This handout follows a nanobody, a small single-domain antibody fragment, as it is changed step by step against DNA primase from *Salmonella enterica*, the enzyme that lays down the short RNA primers needed for DNA replication. The structures and binding effects described here are all computed; nothing has been measured in the laboratory.

Target, DNA primase (possibly one domain of it): MTDILEIIRPHVHLERQGKNYVGLCPFHQEKTPSFTVDPSEQTFCCLGCGAHGDAGEFAKLMLMKGAGAVLNVKPSCRTEFHWSRCRSA

Starting nanobody: QVQLQESGGGLVQAGGSLRLSCAASGTISNFYATGWYRQAPGKQREWVAGILIGMPPLYADFVKGRFTISRDNAKNTVFLQMNSLKPEDTAVYYCNRRGGPYDGGNDPWGKGTQVTVSS

Predicted structure:
Amino acid sequence: MTDILEIIRPHVHLERQGKNYVGLCPFHQEKTPSFTVDPSEQTFCCLGCGAHGDAGEFAKLMLMKGAGAVLNVKPSCRTEFHWSRCRSA
Amino acid sequence: QVQLQESGGGLVQAGGSLRLSCAASGTISNFYATGWYRQAPGKQREWVAGILIGMPPLYADFVKGRFTISRDNAKNTVFLQMNSLKPEDTAVYYCNRRGGPYDGGNDPWGKGTQVTVSS
Repeated sequence: MTDILEIIRPHVHLERQGKNYVGLCPFHQEKTPSFTVDPSEQTFCCLGCGAHGDAGEFAKLMLMKGAGAVLNVKPSCRTEFHWSRCRSA
Repeated sequence: QVQLQESGGGLVQAGGSLRLSCAASGTISNFYATGWYRQAPGKQREWVAGILIGMPPLYADFVKGRFTISRDNAKNTVFLQMNSLKPEDTAVYYCNRRGGPYDGGNDPWGKGTQVTVSS
């Protein structure tokens, strides 16, 4: 199983913060880094838009983002975000 | 620099199969996402299938095992095998590639190949 950091690093510039890694979310527009990768749980979570999951979910969202027009249809990032699902960095 | 040419579309009856091809011209160096997308009249373009670097092939939920993406790196070609086609699969199909690390933009879209599935 490939490390989620190795999957994400080619796509998002990450900086280490404590146990986690943080960068700008690739799924929504922001100026303050809110995209967090937890290497111990092998998950990511964006506190800004609510996108979260494992490496597979990351890859799926990246591919869906590639359609361009699909950006207004990203359910995990928009209206059903639940902050309790994200761990603090 | 890279130009993509889709082919293999056509008219087919429901339940039929088609194999789409996406040939790349020019120098292919790096990609971190390569995939197939489709756009039906009056709808937004949507992702169908793809490969993100470091991951196995992935498919949109609506595919439900009917399509298979594959790649022939020696020929700079990506394929989409489409089986059990339905009328709702009717669309122009595009292949596309996202370049380089940290680059969020895609290469320019090609003209696509029309797939029409009749009942």

Residues are numbered sequentially along each chain as shown. In the starting model, the binder covers a mostly greasy patch of the target: I7 and H11 on one side, the stretch from A55 to M64 on the other, and a loop at G66 and A67. CDR2 supplies much of the contact. L52 rests on H11, F58 and A59, M55 on I7, A55 and A59, and L58 on A59, K60 and L63. CDR1 adds Y32 against H11, and CDR3 adds Y102, which pairs backbone to backbone with P10. From the framework, W47 covers K60, L63 and M64, Y37 bonds to the backbone of L63, and D61 forms a salt bridge with K60.

Each mutant is compared with the parent sequence, the best design so far.

### Y32R and G50L

Does putting in Y32R (CDR1) and G50L (CDR2) together make predicted binding go down? Yes, it drops sharply, and the parent sequence stays. Y32 lies on the target's H11, while G50 only grazes L63. The mutant has no reliable modelled placement, so its contacts can't be compared. Possibly the added bulk at 50 or the charge at 32 is unwelcome, but the pair isn't separated.

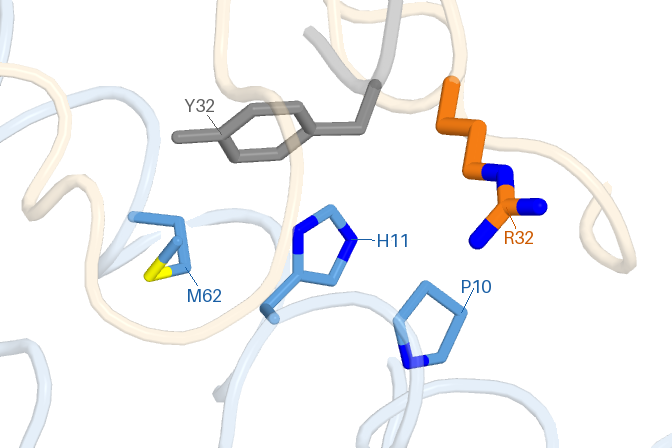
Close-up of Y32R near target residues P10, H11 and M62, with the old side chain gray, the new one orange and the target blue. Only one of the repeated predictions is pictured each time, with dashes for its possible hydrogen bonds; the description keeps to bonds found in a majority of the models.

### L52M, M55F and Y59W

Do the CDR2 mutations L52M, M55F and Y59W tend to improve or spoil predicted binding? They tend to spoil it, by a large margin, so the parent sequence is kept. L52 and M55 sit side by side on the greasy patch, and Y59 skims K60. All three replacements are still largely greasy, so greasiness alone doesn't seem to be enough; fit may matter too. The model settles on no dependable pose to show more.

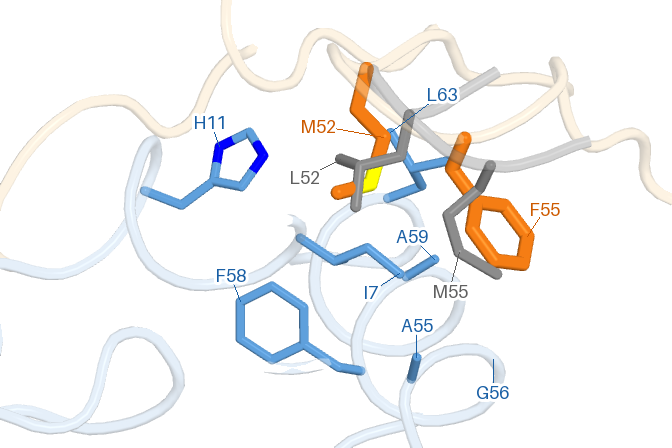
Close-up of L52M and M55F near target residues I7, H11, A55, G56, F58, A59 and L63.

### I51M, L52D and Y102P

If I introduce I51M and L52D in CDR2 with Y102P in CDR3, is binding predicted to go down? Yes, it clearly drops, and the parent sequence stands. D52 gains an H-bond to H11 but loses F58 and A59. P102 leaves P10 and H11 for P26, F27 and H28, and D61 loses its salt bridge with K60. M51 still only brushes L63. A likely reason is that short, charged aspartate can't replace leucine's greasy contact, though the three changes come as a set.

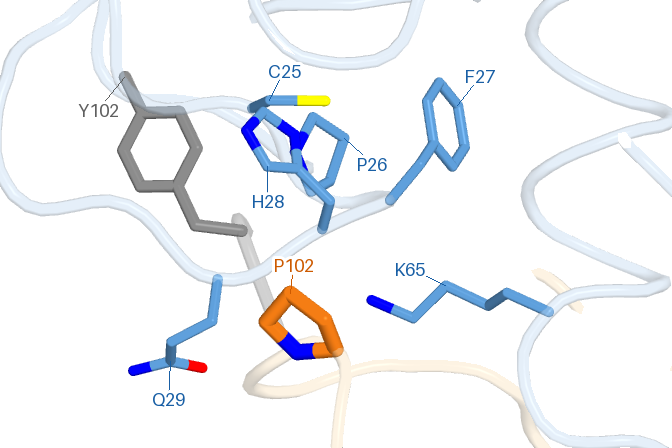
Close-up of Y102P, with the old binder laid onto the new pose, near target residues C25, P26, F27, H28, Q29 and K65.

### I53Q, G54R and G104A

Do I53Q and G54R in CDR2, plus G104A in CDR3, raise, lower or preserve predicted binding? They preserve it, more or less, and the parent sequence is not replaced. I53 and G54 only skim the target around T2, I7, P10 and H11, and their replacements do much the same, with R54 also reaching E6. Residue 104 has no steady contact before or after. These positions probably lie at the rim, where a polar or charged side chain can sit without disturbing the greasy center.

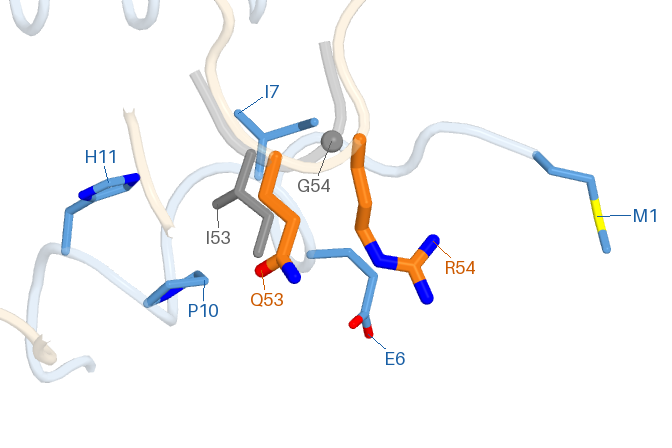
Close-up of I53Q and G54R near target residues M1, E6, I7, P10 and H11.

### G50R, Y59I and Y102F

Do G50R and Y59I in CDR2, with Y102F in CDR3, weaken or strengthen the predicted grip? They weaken it severely, so the parent sequence remains. Y102F only removes a hydroxyl, and the parent's bond from residue 102 to P10 is backbone to backbone. The larger changes, a bulky charge for G50 and the loss of the ring at Y59, are therefore the likelier suspects. With no trustworthy pose, that stays a guess.

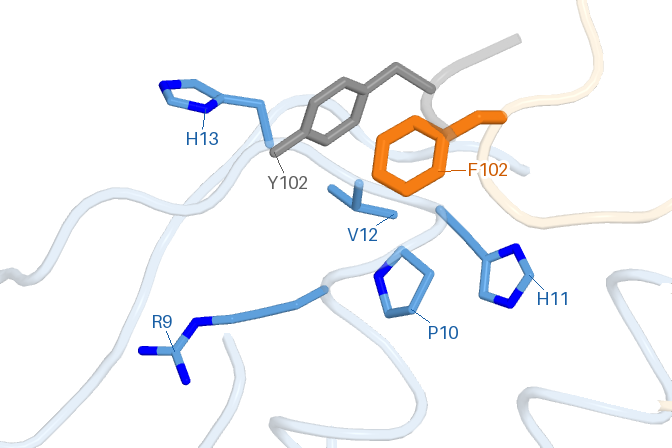
Close-up of Y102F, laid onto the earlier design's pose, near target residues R9, P10, H11, V12 and H13.

### A33Y, L52F and G100P

How do A33Y (CDR1), L52F (CDR2) and G100P (CDR3) alter the predicted interaction? They enhance it clearly, and this mutant becomes the parent sequence. A33 only grazes L63, whereas Y33 lies on M62 and L63 and H-bonds to the backbone of M62. F52 keeps L52's contacts with H11, F58 and A59 and adds I7, M62 and L63. P100, like G100, has no steady contact. The larger aromatic side chains probably cover more of the greasy patch, though their shares can't be split.

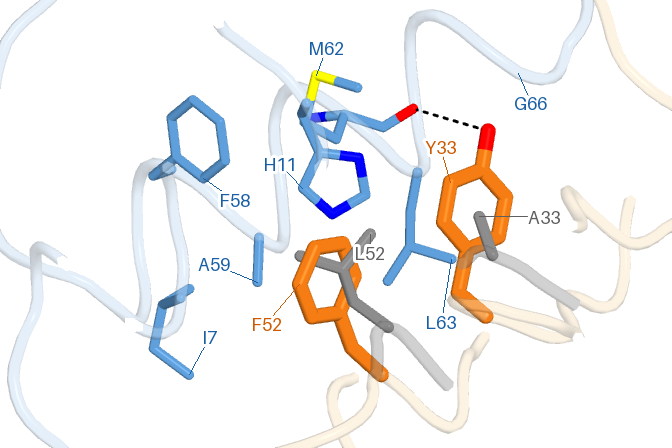
Close-up of A33Y and L52F near target residues I7, H11, F58, A59, M62, L63 and G66.

### Y32F, G50P and L58V

After Y32F in CDR1 and G50P and L58V in CDR2, is predicted binding going down? Yes, a long way, and the parent sequence holds. In the parent, Y32 touches P10 and H11, and L58 covers A59 and L63. F32 keeps the aromatic ring, so suspicion falls more on rigid proline at 50 or the shorter valine at 58. The mutant's pose is too uncertain to decide.

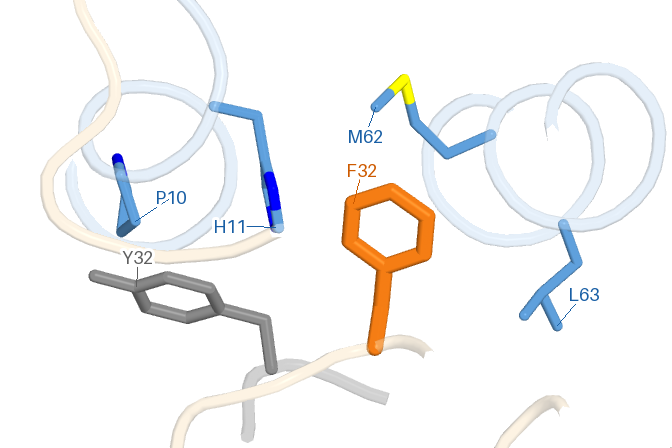
Close-up of Y32F near target residues P10, H11, M62 and L63.

### T34V, F52Q and M55F

Do T34V in CDR1 and F52Q and M55F in CDR2 improve or spoil predicted binding? They spoil it badly, and the parent sequence stays. T34 merely grazes L63, but F52 spans I7, H11, F58, A59, M62 and L63, and M55 rests on I7, A55 and G56. Polar glutamine is probably a poor stand-in for phenylalanine on so greasy a surface. No firm pose is available to test this, and M55F may contribute.

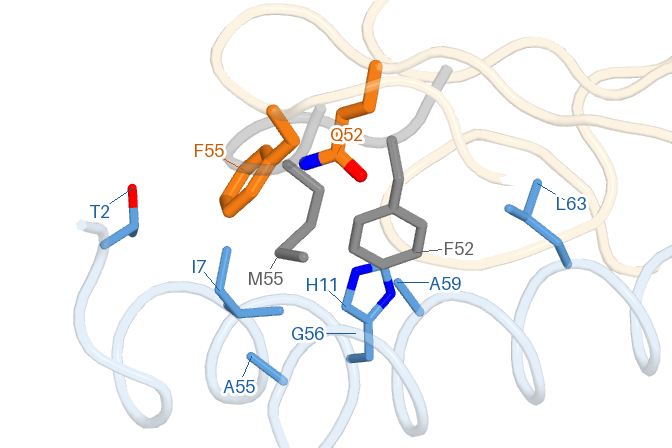
Close-up of F52Q and M55F, laid onto the earlier design's pose, near target residues T2, I7, H11, A55, G56, A59 and L63.

### I28T and Y32N

If I introduce I28T and Y32N, both in CDR1, is binding predicted to go down? No, it clearly goes up, and this mutant becomes the parent sequence. Residue 28 has no steady contact either way. N32 gives up Y32's contacts with P10 and H11, but P100 now covers both, and R98 reaches G66. Y33 loses M62 and L63. The smaller N32 may make room for P100; even so, the contacts are a trade and don't fully explain the gain.

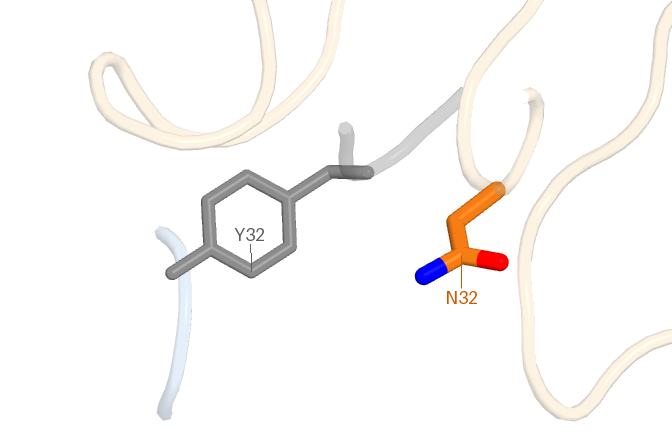
Close-up of Y32N, with the old binder laid onto the new pose and no target residue close enough to be drawn.

### Y33I, F52L and M55V

Do Y33I in CDR1 and F52L and M55V in CDR2 raise, lower or preserve predicted binding? They lower it greatly, so the parent sequence is kept. I33 gains M62 and L63 while holding H11. L52, however, keeps only I7 of F52's six contacts, and V55 keeps only I7 of M55's three. The smaller CDR2 side chains probably leave much of the greasy patch uncovered.

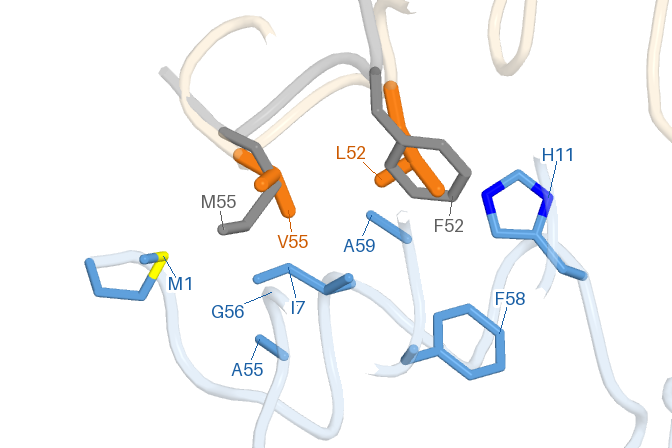
Close-up of F52L and M55V near target residues M1, I7, H11, A55, G56, F58 and A59.

### T34V, I51L and P100T

Do T34V (CDR1), I51L (CDR2) and P100T (CDR3) weaken or strengthen the predicted grip? Neither; it is essentially unchanged, and the parent sequence stays. V34 and L51 graze L63 just as T34 and I51 do. T100 loses P10 and only skims H11, and R98 lets go of G66. The contacts alone would suggest a loss, so they don't explain this level result.

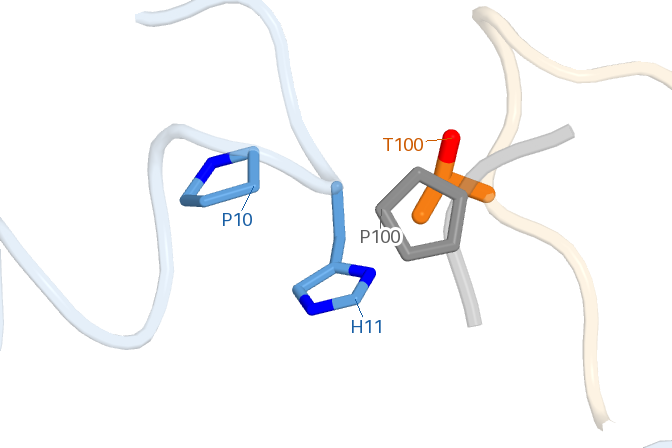
Close-up of P100T near target residues P10 and H11.

### G50L and F52I

How do the CDR2 mutations G50L and F52I alter the predicted interaction? They diminish it strongly, and the parent sequence remains. G50 grazes L63, next to the broad contact made by F52. Isoleucine is greasy but has no ring, so it probably covers less than phenylalanine. Added bulk at 50 may also hurt, and without a dependable pose the two can't be told apart.

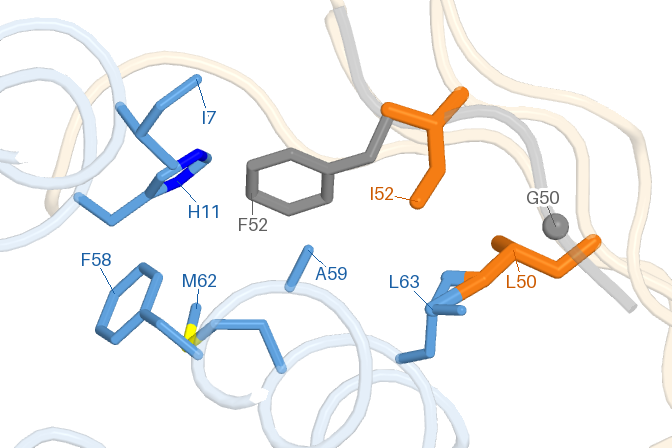
Close-up of G50L and F52I near target residues I7, H11, F58, A59, M62 and L63.

### I51A, F52L and M55L

After I51A, F52L and M55L, all in CDR2, is predicted binding going down? Yes, by a wide margin, so the parent sequence holds. I51 only brushes L63, while F52 and M55 carry broad contacts. All three replacements remain greasy, and two are smaller, so lost coverage is a plausible cause. The model offers no reliable pose to confirm it.

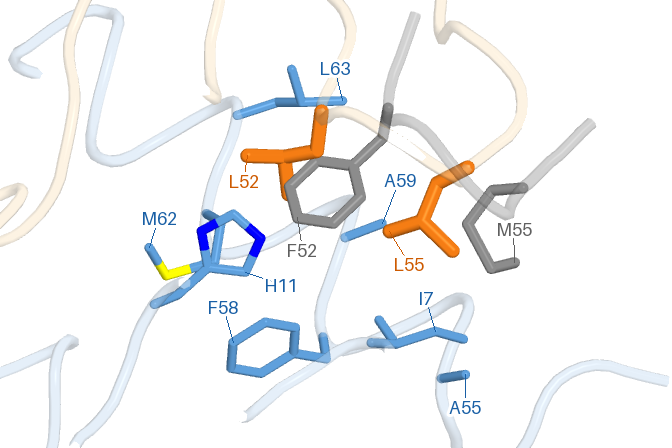
Close-up of F52L and M55L near target residues I7, H11, A55, F58, A59, M62 and L63.

### G54Y and P100Q

Do G54Y in CDR2 and P100Q in CDR3 improve or spoil predicted binding? They spoil it heavily, and the parent sequence stays. In the parent, the backbone of G54 H-bonds to T2, and P100 rests on P10 and H11. A bulky tyrosine may disturb that close approach at 54, but the pose is unclear and P100Q could share the blame.

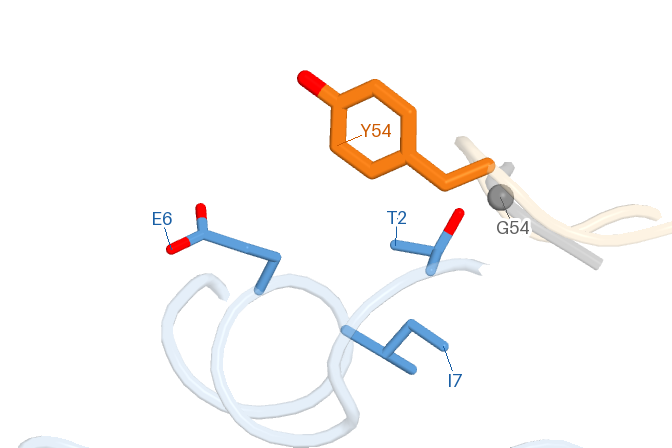
Close-up of G54Y near target residues T2, E6 and I7.

### I51R, G99F and P100Q

If I introduce I51R in CDR2 with G99F and P100Q in CDR3, is binding predicted to go down? Yes, very markedly, and the parent sequence is kept. R51 still grazes L63, but F99 and Q100 have no steady contact, so P100's hold on P10 and H11 is gone. M55 also loses G56, and R98 loses G66. Bulky F99 may push the loop away, though the mutations are not tested singly.

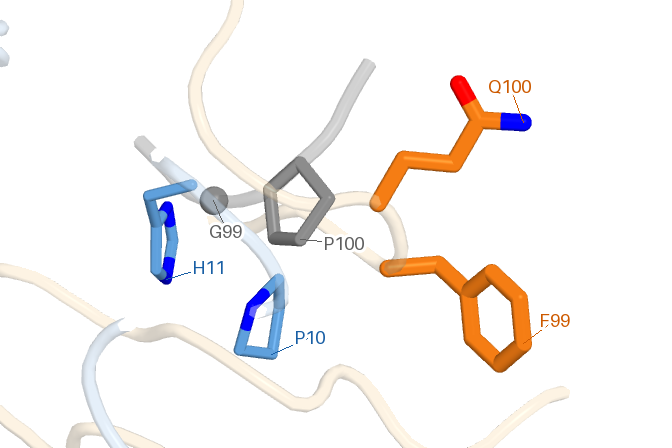
Close-up of G99F and P100Q near target residues P10 and H11.

### I51N, L58F and Y59M

Do the CDR2 mutations I51N, L58F and Y59M raise, lower or preserve predicted binding? They lower it drastically, and the parent sequence stays. L58 covers A59, K60 and L63, while I51 and Y59 only graze L63 and K60. Phenylalanine may be too large for L58's place, or polar N51 may sit badly beside greasy L63. No trustworthy pose settles it.

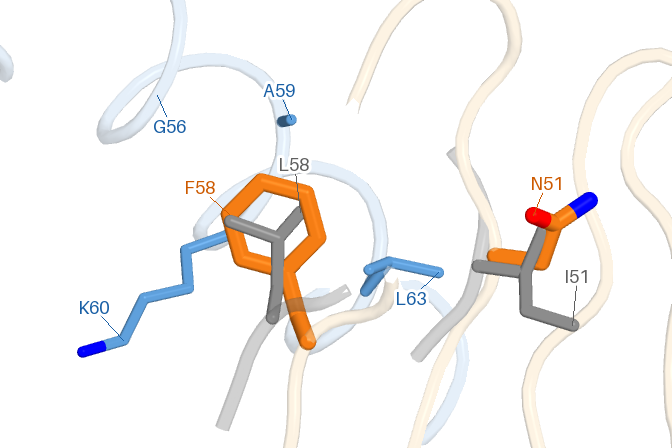
Close-up of I51N and L58F near target residues G56, A59, K60 and L63.

### What this target wants from a binder

The overall best is the parent sequence carrying I28T, Y32N, A33Y, L52F and G100P, predicted to bind far better than the starting design, with moderate confidence in its modelled interface.

Final nanobody: QVQLQESGGGLVQAGGSLRLSCAASGTTSNFNYTGWYRQAPGKQREWVAGIFIGMPPLYADFVKGRFTISRDNAKNTVFLQMNSLKPEDTAVYYCNRRGPPYDGGNDPWGKGTQVTVSS

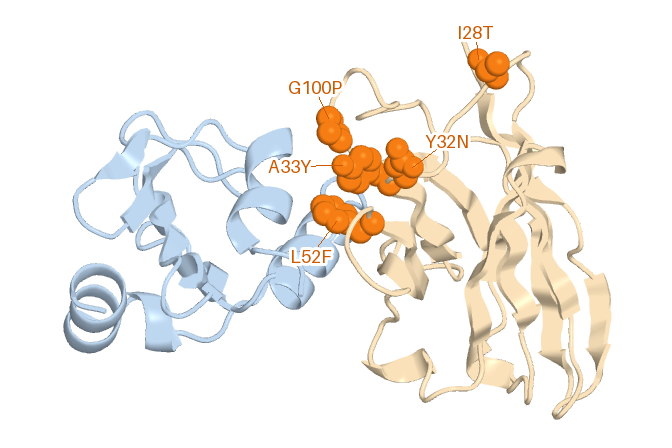
The whole final complex, with the target pale blue, the binder pale orange and the side chains that differ from the start shown as orange spheres.

The predictions favor a broad, greasy CDR2 centered on position 52, where phenylalanine reaches from I7 to L63. Every design that replaces F52 with leucine, isoleucine or glutamine does much worse, though always alongside other changes. Methionine at 55 and leucine at 58 are best left alone: no tested replacement helps, larger or smaller. Y59 is also safest kept, and so is glycine at 50, where leucine, arginine and proline all appear in failing sets.

In CDR1, tyrosine suits position 33, and 32 needs no aromatic ring, since asparagine is part of a better design. In CDR3, proline at 100 covers P10 and H11; threonine is tolerated in one set, while glutamine appears only in poor ones. Y102 is worth keeping. At the rim, 54 accepts arginine but perhaps not tyrosine. W47 and Y37 are never varied, so their value rests on modelled contacts alone. Above all, avoid placing polar or charged groups on the greasy center, or trimming the side chains that cover it.